Researcher: The surface this minibinder covers on small nuclear ribonucleoprotein E runs from an N-terminal helix across a sheet with an exposed strand edge. The binder has 94 residues.

The target sequence is MASTKVQRVMTQPINLIFRFLQSKARIQIWLFEQKDLRIEGRIIGFDEYMNLVLDDAEEVNIKKKSKKTLGRILLKGDNITLMMSTGK

The starting binder is PSAKEQAEESIEDLEYIEKYALKQAKRIIKKLGISGGEAKKKIKKLKRIVNIYYEELEELLEELEEMEEEGLEEELENIQVFPLMVRVLKKVFQ

Structure prediction before any mutation:
Amino acid sequence: MASTKVQRVMTQPINLIFRFLQSKARIQIWLFEQKDLRIEGRIIGFDEYMNLVLDDAEEVNIKKKSKKTLGRILLKGDNITLMMSTGK
Amino acid sequence: PSAKEQAEESIEDLEYIEKYALKQAKRIIKKLGISGGEAKKKIKKLKRIVNIYYEELEELLEELEEMEEEGLEEELENIQVFPLMVRVLKKVFQ
């Protein structure tokens, strides 16, 4: 199997997180072992361990279709399954 | 690529990640002298973690297909997906 592909997907995409920070894109974050809740917000800071500071953060309950305002939070990178932009 | 194509590619990538992680986990188990019973538990945990990522990606595909069926092409076109699947080994051995 191509080790280059495995190496590429095993490398954390710091430059992509930096693009989210610069564009101020609102992103939705899916959580490890948490299927009912997701986090939405804008990245305003991050570190080398993929911990994120999110501003205007919301807790999204996908079963109830409801949101709860969280404000500014620190989200540990180990809890993130995936991130996706929801616009612009 | 589209968000659907990104999700499908990520599922393929996860297959490679599982093979690589399994190979590396066996090396770590041998290096640390982990016994057969505990070694089996580590391998089972690895497979469970990988399956969680599979389930998340399959759910993402379902959501993207629903958006397509609802005619939400503009929203769909603006979605970019970044799975963070690289910490499988850390989660197994922590």

How do they meet?

Modeller: Binder helix 1 lies along the target's N-terminal helix, and helix 2 covers target W30 and F32. A short binder strand pairs with the sheet's edge, and helix 4 reaches target M10 and D78. All these structures and changes in binding are predictions rather than measurements. Each mutant is compared with the parent, the best design so far.

Researcher: Binder I49, in helix 2, rests against target F32. How does I49→V rate as a modification?

Modeller: Neutral, most likely, so the parent stays. Valine still reaches F32, which suggests the extra carbon is dispensable.

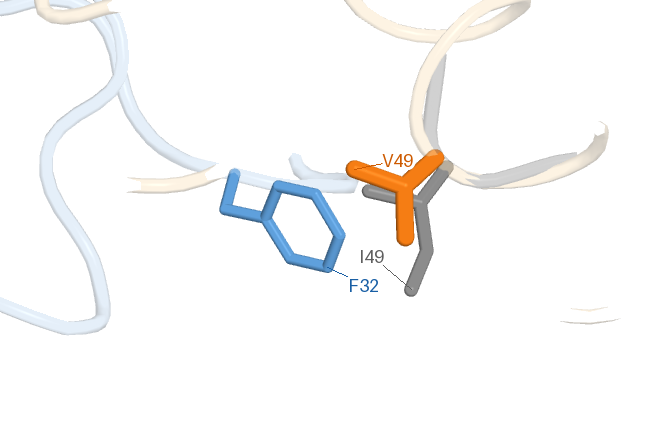
I49→V beside target F32, with the old side chain gray, the new one orange and the target's residues blue. These views use one predicted model apiece and draw its polar contacts as dashes; the discussion ignores those that don't recur across predictions.

Researcher: Binder Y20, in helix 1, covers target V6 and M10. Does Y20→I undermine what the parent does well?

Modeller: No, it is predicted to keep pace, though it is not adopted. Isoleucine has no lasting target contact, while binder R87 gains a hydrogen bond to the backbone of target Y49, possibly compensating.

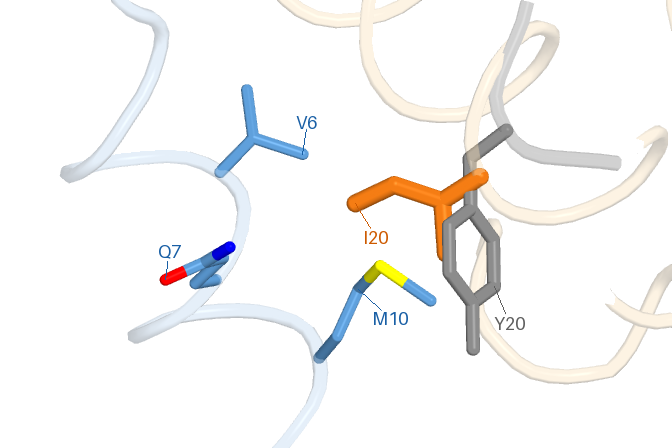
Y20→I with target V6, Q7 and M10.

Researcher: In the binder's strand, F82 touches target L16 and F20 and pairs with the backbone of M83. Does F82→V make a better binder?

Modeller: Yes, a far better one by prediction, and it becomes the parent. Valine keeps those contacts and also nestles against target P13 and M83, while binder Q80 gains L16 and F20. A compact, beta-branched residue favors strand geometry and probably lets this segment sit closer.

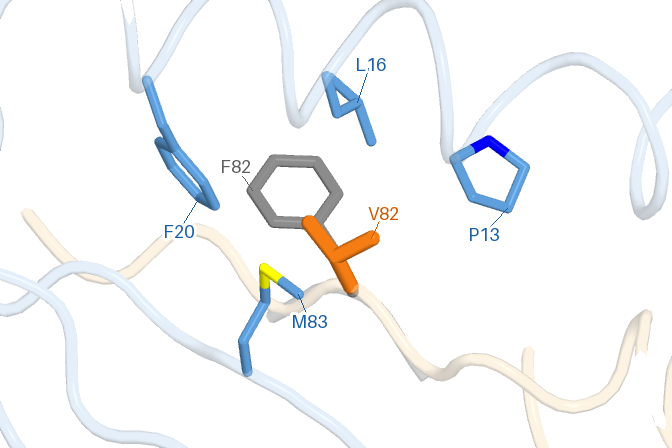
F82→V among target P13, L16, F20 and M83.

Researcher: Binder V86, in helix 4, contacts target M10 and M50. How would you rate V86→P?

Modeller: Harmful, most likely. Proline touches target V9 and M10 but loses M50. Its ring may fill this hydrophobic site less well, so valine stays.

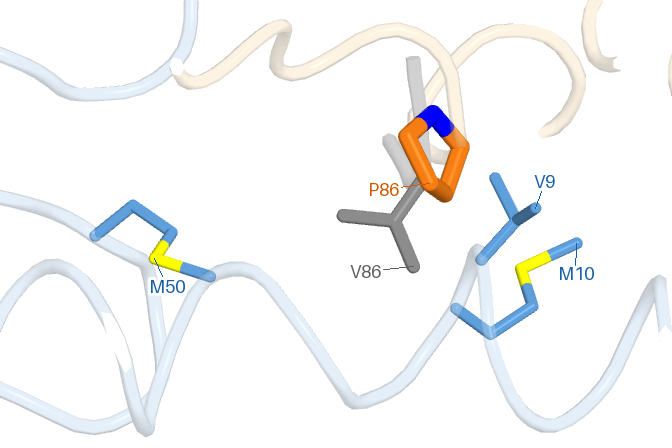
V86→P with target V9, M10 and M50.

Researcher: Binder D13, in helix 1, forms salt bridges with target K5 and R8 and touches V9. Does D13→L/V86→R, which also replaces that valine on M10 and M50, undermine the parent?

Modeller: Yes, predicted binding falls sharply. Leucine touches target K5 and V9 without the salt bridges, and arginine trades M50 for Q12. Lost charge pairing or a charge in a greasy site could be responsible, but the pair cannot separate them.

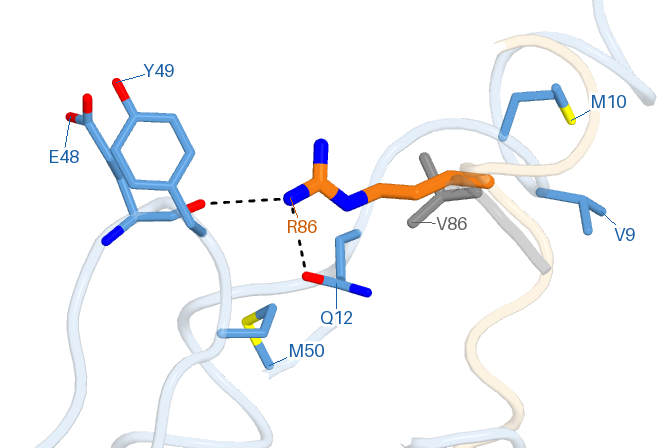
V86→R with nearby target residues, including M10, Q12 and M50.

Researcher: Binder Q80, in the strand, lies against target L16 and F20, and its backbone hydrogen-bonds to S85. Does Q80→Y improve the binder?

Modeller: No, it is modelled as worse. Tyrosine preserves both the packing and the hydrogen bonds, so the contacts do not explain the decline.

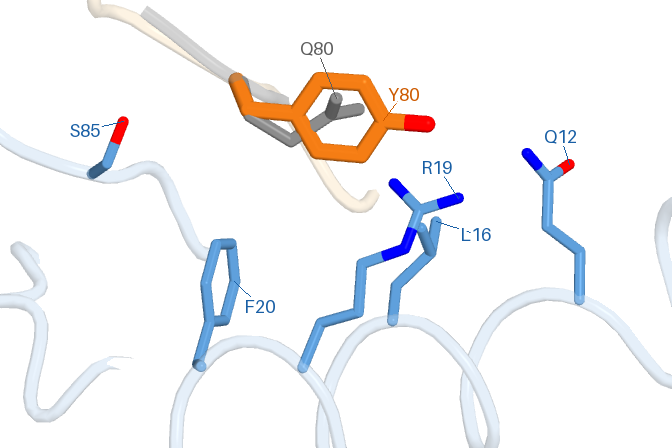
Q80→Y near target L16, R19, F20 and S85.

Researcher: Binder I49 sits on target F32, and P83, in the binder's strand, grazes target P13, T81 and L82. How does I49→F/P83→L rate?

Modeller: Very harmful, most likely. The mutant cannot be placed reliably on the target, so its contacts are unknown. Crowding at 49 or loss of proline's rigidity at 83 are only guesses.

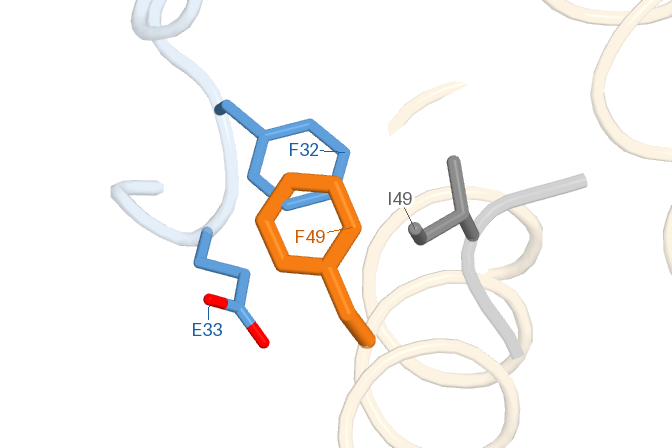
I49→F, overlaid on the parent's pose, beside target F32 and E33.

Researcher: Does Q80→F undermine the parent, whose glutamine meets target L16, F20 and S85?

Modeller: Yes, it is predicted to. Phenylalanine still touches L16 and F20 but loses the hydrogen bonds to S85. Tyrosine keeps those and also fares worse, so aromatic bulk may be the shared problem. Glutamine stays.

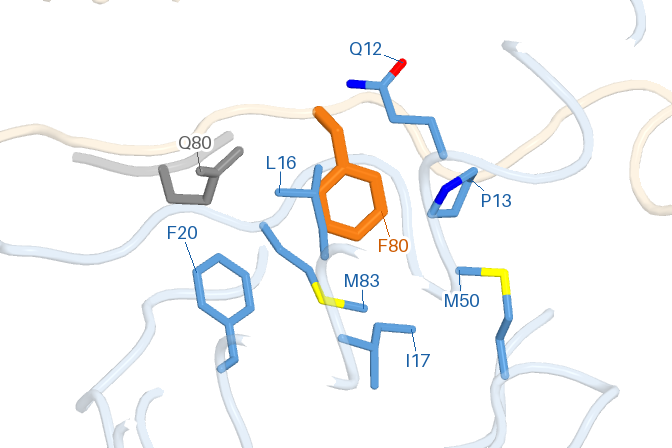
Q80→F, with the parent overlaid on the mutant's pose, near target P13, L16, F20 and M83.

Researcher: Binder Y16, in helix 1, leans on target A2 and K5. Does Y16→E make a better binder?

Modeller: Yes, in the prediction it does, and this is the new parent. Glutamate keeps the K5 contact, while binder Y20 picks up A2. Negative charge plausibly suits the region around target K5 and R8, although E16 shows no salt bridge.

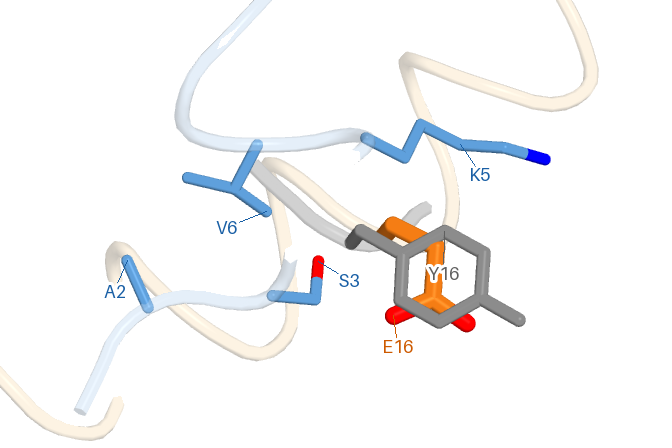
Y16→E with target A2, S3, K5 and V6.

Researcher: Binder L60, in helix 2, fits against target W30 and M84. What is your rating of L60→Y?

Modeller: Strongly harmful, most likely. Tyrosine reaches the same pair, but binder I79 loses target M84 and binder E9 loses its salt bridge to target R8. The larger ring may push other parts of the interface out of place.

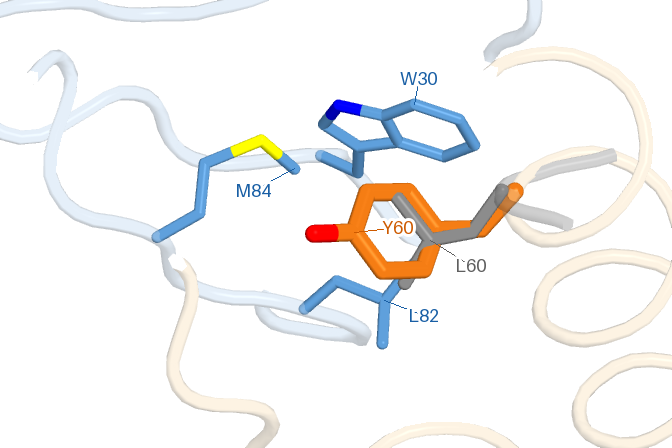
L60→Y against target W30, L82 and M84.

Researcher: Binder E63, in helix 2, touches target W30 and pairs with R38. Binder L84, in a loop, sits among target P13, M50, I80 and M83, with a backbone hydrogen bond to T81. Does E63→N/L84→P undermine the parent?

Modeller: Yes, severely, according to the prediction. Asparagine only brushes W30 and R38, and proline, which has no amide hydrogen to donate, only brushes T81. A salt bridge, hydrophobic packing and a backbone bond vanish together, so neither substitution takes sole blame.

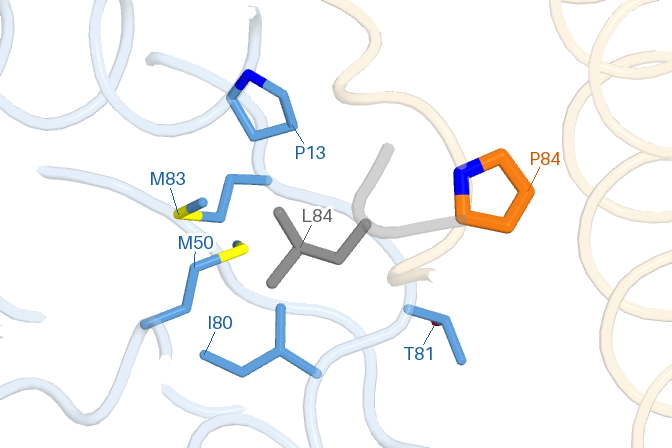
L84→P among target P13, M50, I80, T81 and M83.

Researcher: Binder K91, in helix 4, contacts target F32 and D78, hydrogen-bonding to the latter's backbone. Is the binder better with K91→F?

Modeller: No, its expected binding is about the same, and lysine stays. Phenylalanine finds no stable partner, suggesting that the lysine's contacts contribute little.

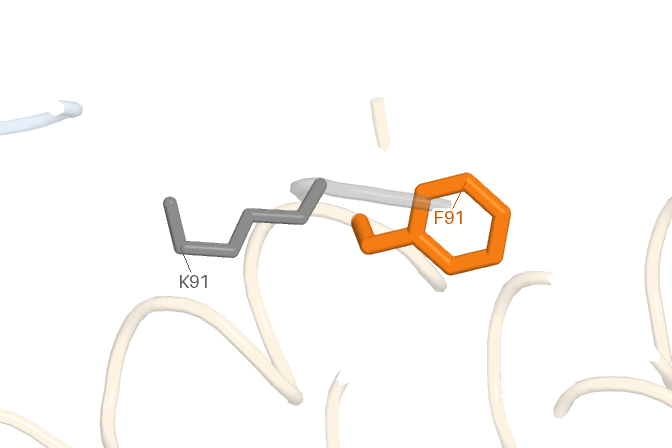
K91→F, with the parent overlaid on the mutant's pose and no target residue near enough to draw.

Researcher: Binder D13 pairs with target K5 and R8, while K90, in binder helix 4, skims target Y49 and D78. How does D13→E/K90→E rate?

Modeller: Very harmful, most likely. Binder E13 keeps the salt bridge to R8 but not to K5, and E90 holds no steady contact. The longer acid at 13 may fit poorly, or target D78 may repel the acid at 90.

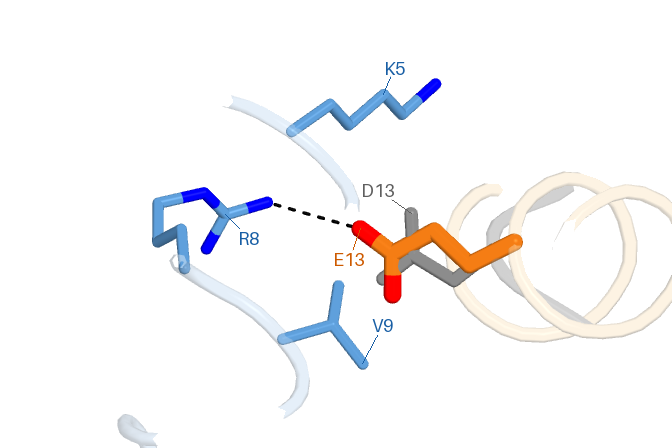
D13→E with target K5, R8 and V9.

Researcher: Binder E12, in helix 1, hardly reaches target K5. Does E12→A undermine the parent?

Modeller: No, it keeps pace in the prediction, and the parent is unchanged. Alanine makes no regular contact, but there seems little to lose.

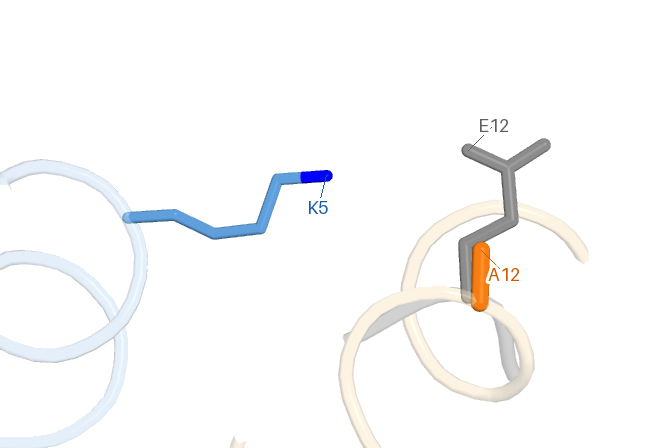
E12→A near target K5.

Researcher: Binder I17, in helix 1, rests on target V6 and V9, and binder K90 lies at the fringe of target Y49 and D78. Does I17→Y/K90→R make a better binder?

Modeller: Yes, it is computed to be far better, and both substitutions enter the parent. Tyrosine keeps V6 and V9, arginine settles against Y49, and binder E12 gains a salt bridge to target K5. Broader packing at either site could help, but neither is tested alone.

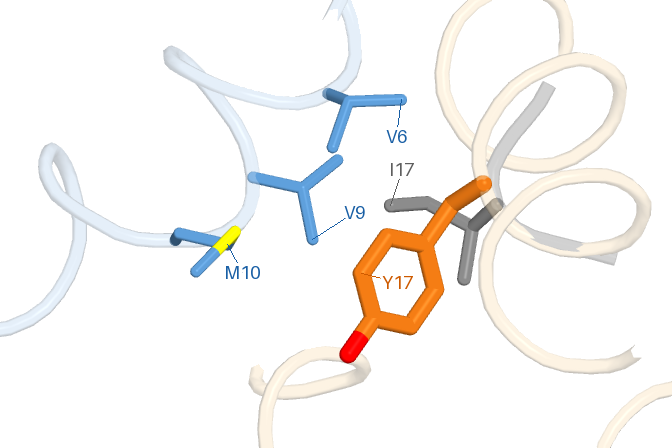
I17→Y with target V6, V9 and M10.

Researcher: With binder Y17 now on target V6 and V9, how would you rate Y17→F?

Modeller: Neutral, most likely, so tyrosine stays. Phenylalanine contacts target V9 and M10, and the hydroxyl appears unnecessary.

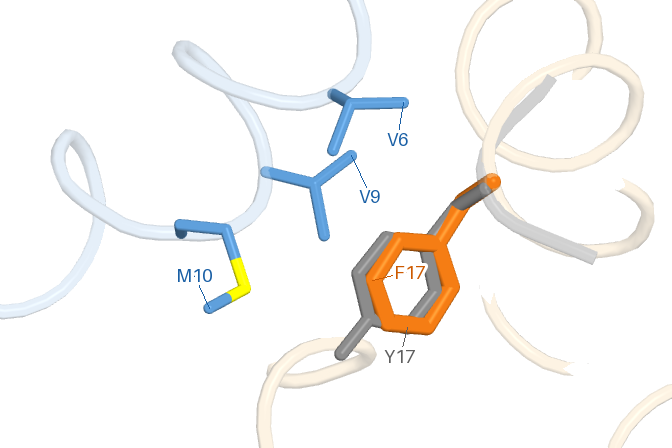
Y17→F with target V6, V9 and M10.

Researcher: Binder E56, in helix 2, touches and hydrogen-bonds to target T81. Does E56→A undermine the parent?

Modeller: No, it is predicted to build on it, and is carried forward. Alanine just grazes target W30, T81 and L82, but binder Y53 gains contact with target F32 and binder E59 regains a salt bridge to target R38. Removing a long, charged side chain may let the helix settle onto this largely hydrophobic patch.

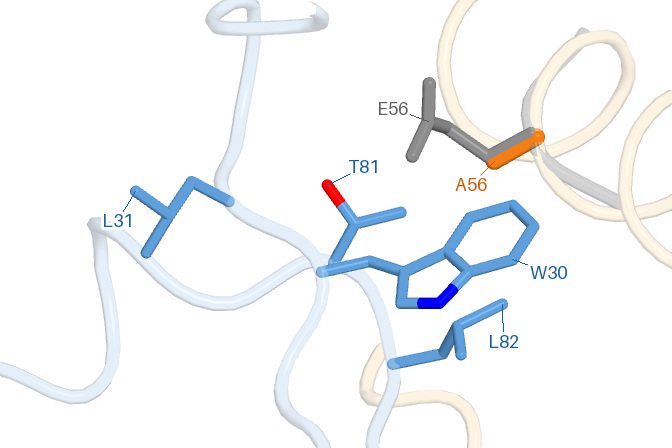
E56→A with target W30, L31, T81 and L82.

Researcher: Binder R87, in helix 4, forms a salt bridge with target D78 and a hydrogen bond to the backbone of Y49. Does R87→V improve the binder?

Modeller: No, predicted binding is much the same, and arginine stays. Valine scarcely meets target G77 and D78, but binder R90 takes over the bond to Y49, which may offset the loss.

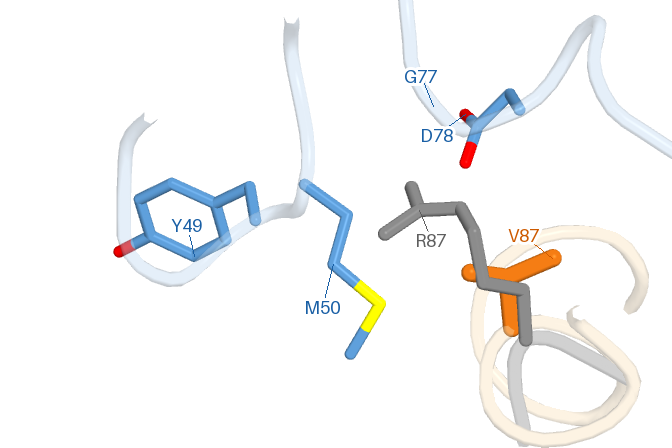
R87→V with target Y49, M50, G77 and D78.

Researcher: Which design ranks best overall?

Modeller: The one carrying Y16→E/I17→Y/E56→A/F82→V/K90→R, which is predicted to bind far better than the start.

Its sequence is PSAKEQAEESIEDLEEYEKYALKQAKRIIKKLGISGGEAKKKIKKLKRIVNIYYEALEELLEELEEMEEEGLEEELENIQVVPLMVRVLRKVFQ

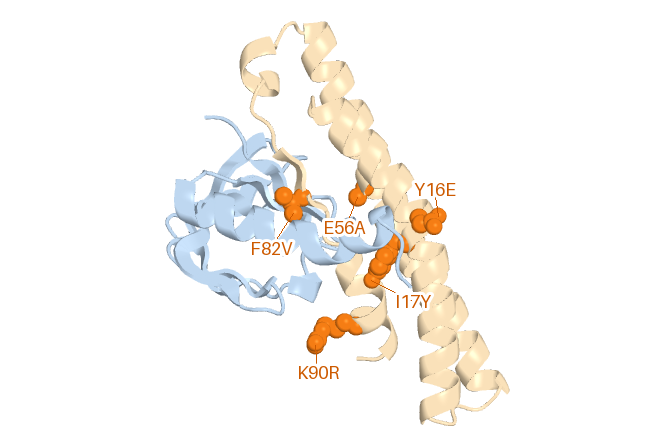
The whole final complex, with the target pale blue, the binder pale orange and side chains that differ from the start as orange spheres.

Researcher: What does this target want from a binder?

Modeller: The predictions favor backbone pairing with target T81, M83 and S85, supported by a compact valine at binder 82 and hydrophobic L84 and V86. Against the target's basic N-terminal helix, they favor acidic binder D13 and E16. An aromatic at binder 17 does well in combination with arginine at 90. Over target W30, the preferred design has alanine at 56 and leucine at 60, with E59 and E63 meeting target R38.

Binder positions 12, 20, 49, 87 and 91 tolerate the single substitutions tried. The predictions argue against aromatics at 60, 80 and 82, and against proline at 86. Replacing D13, or introducing proline at 84, arginine at 86 or glutamate at 90, also looks risky, though that evidence comes only from paired substitutions.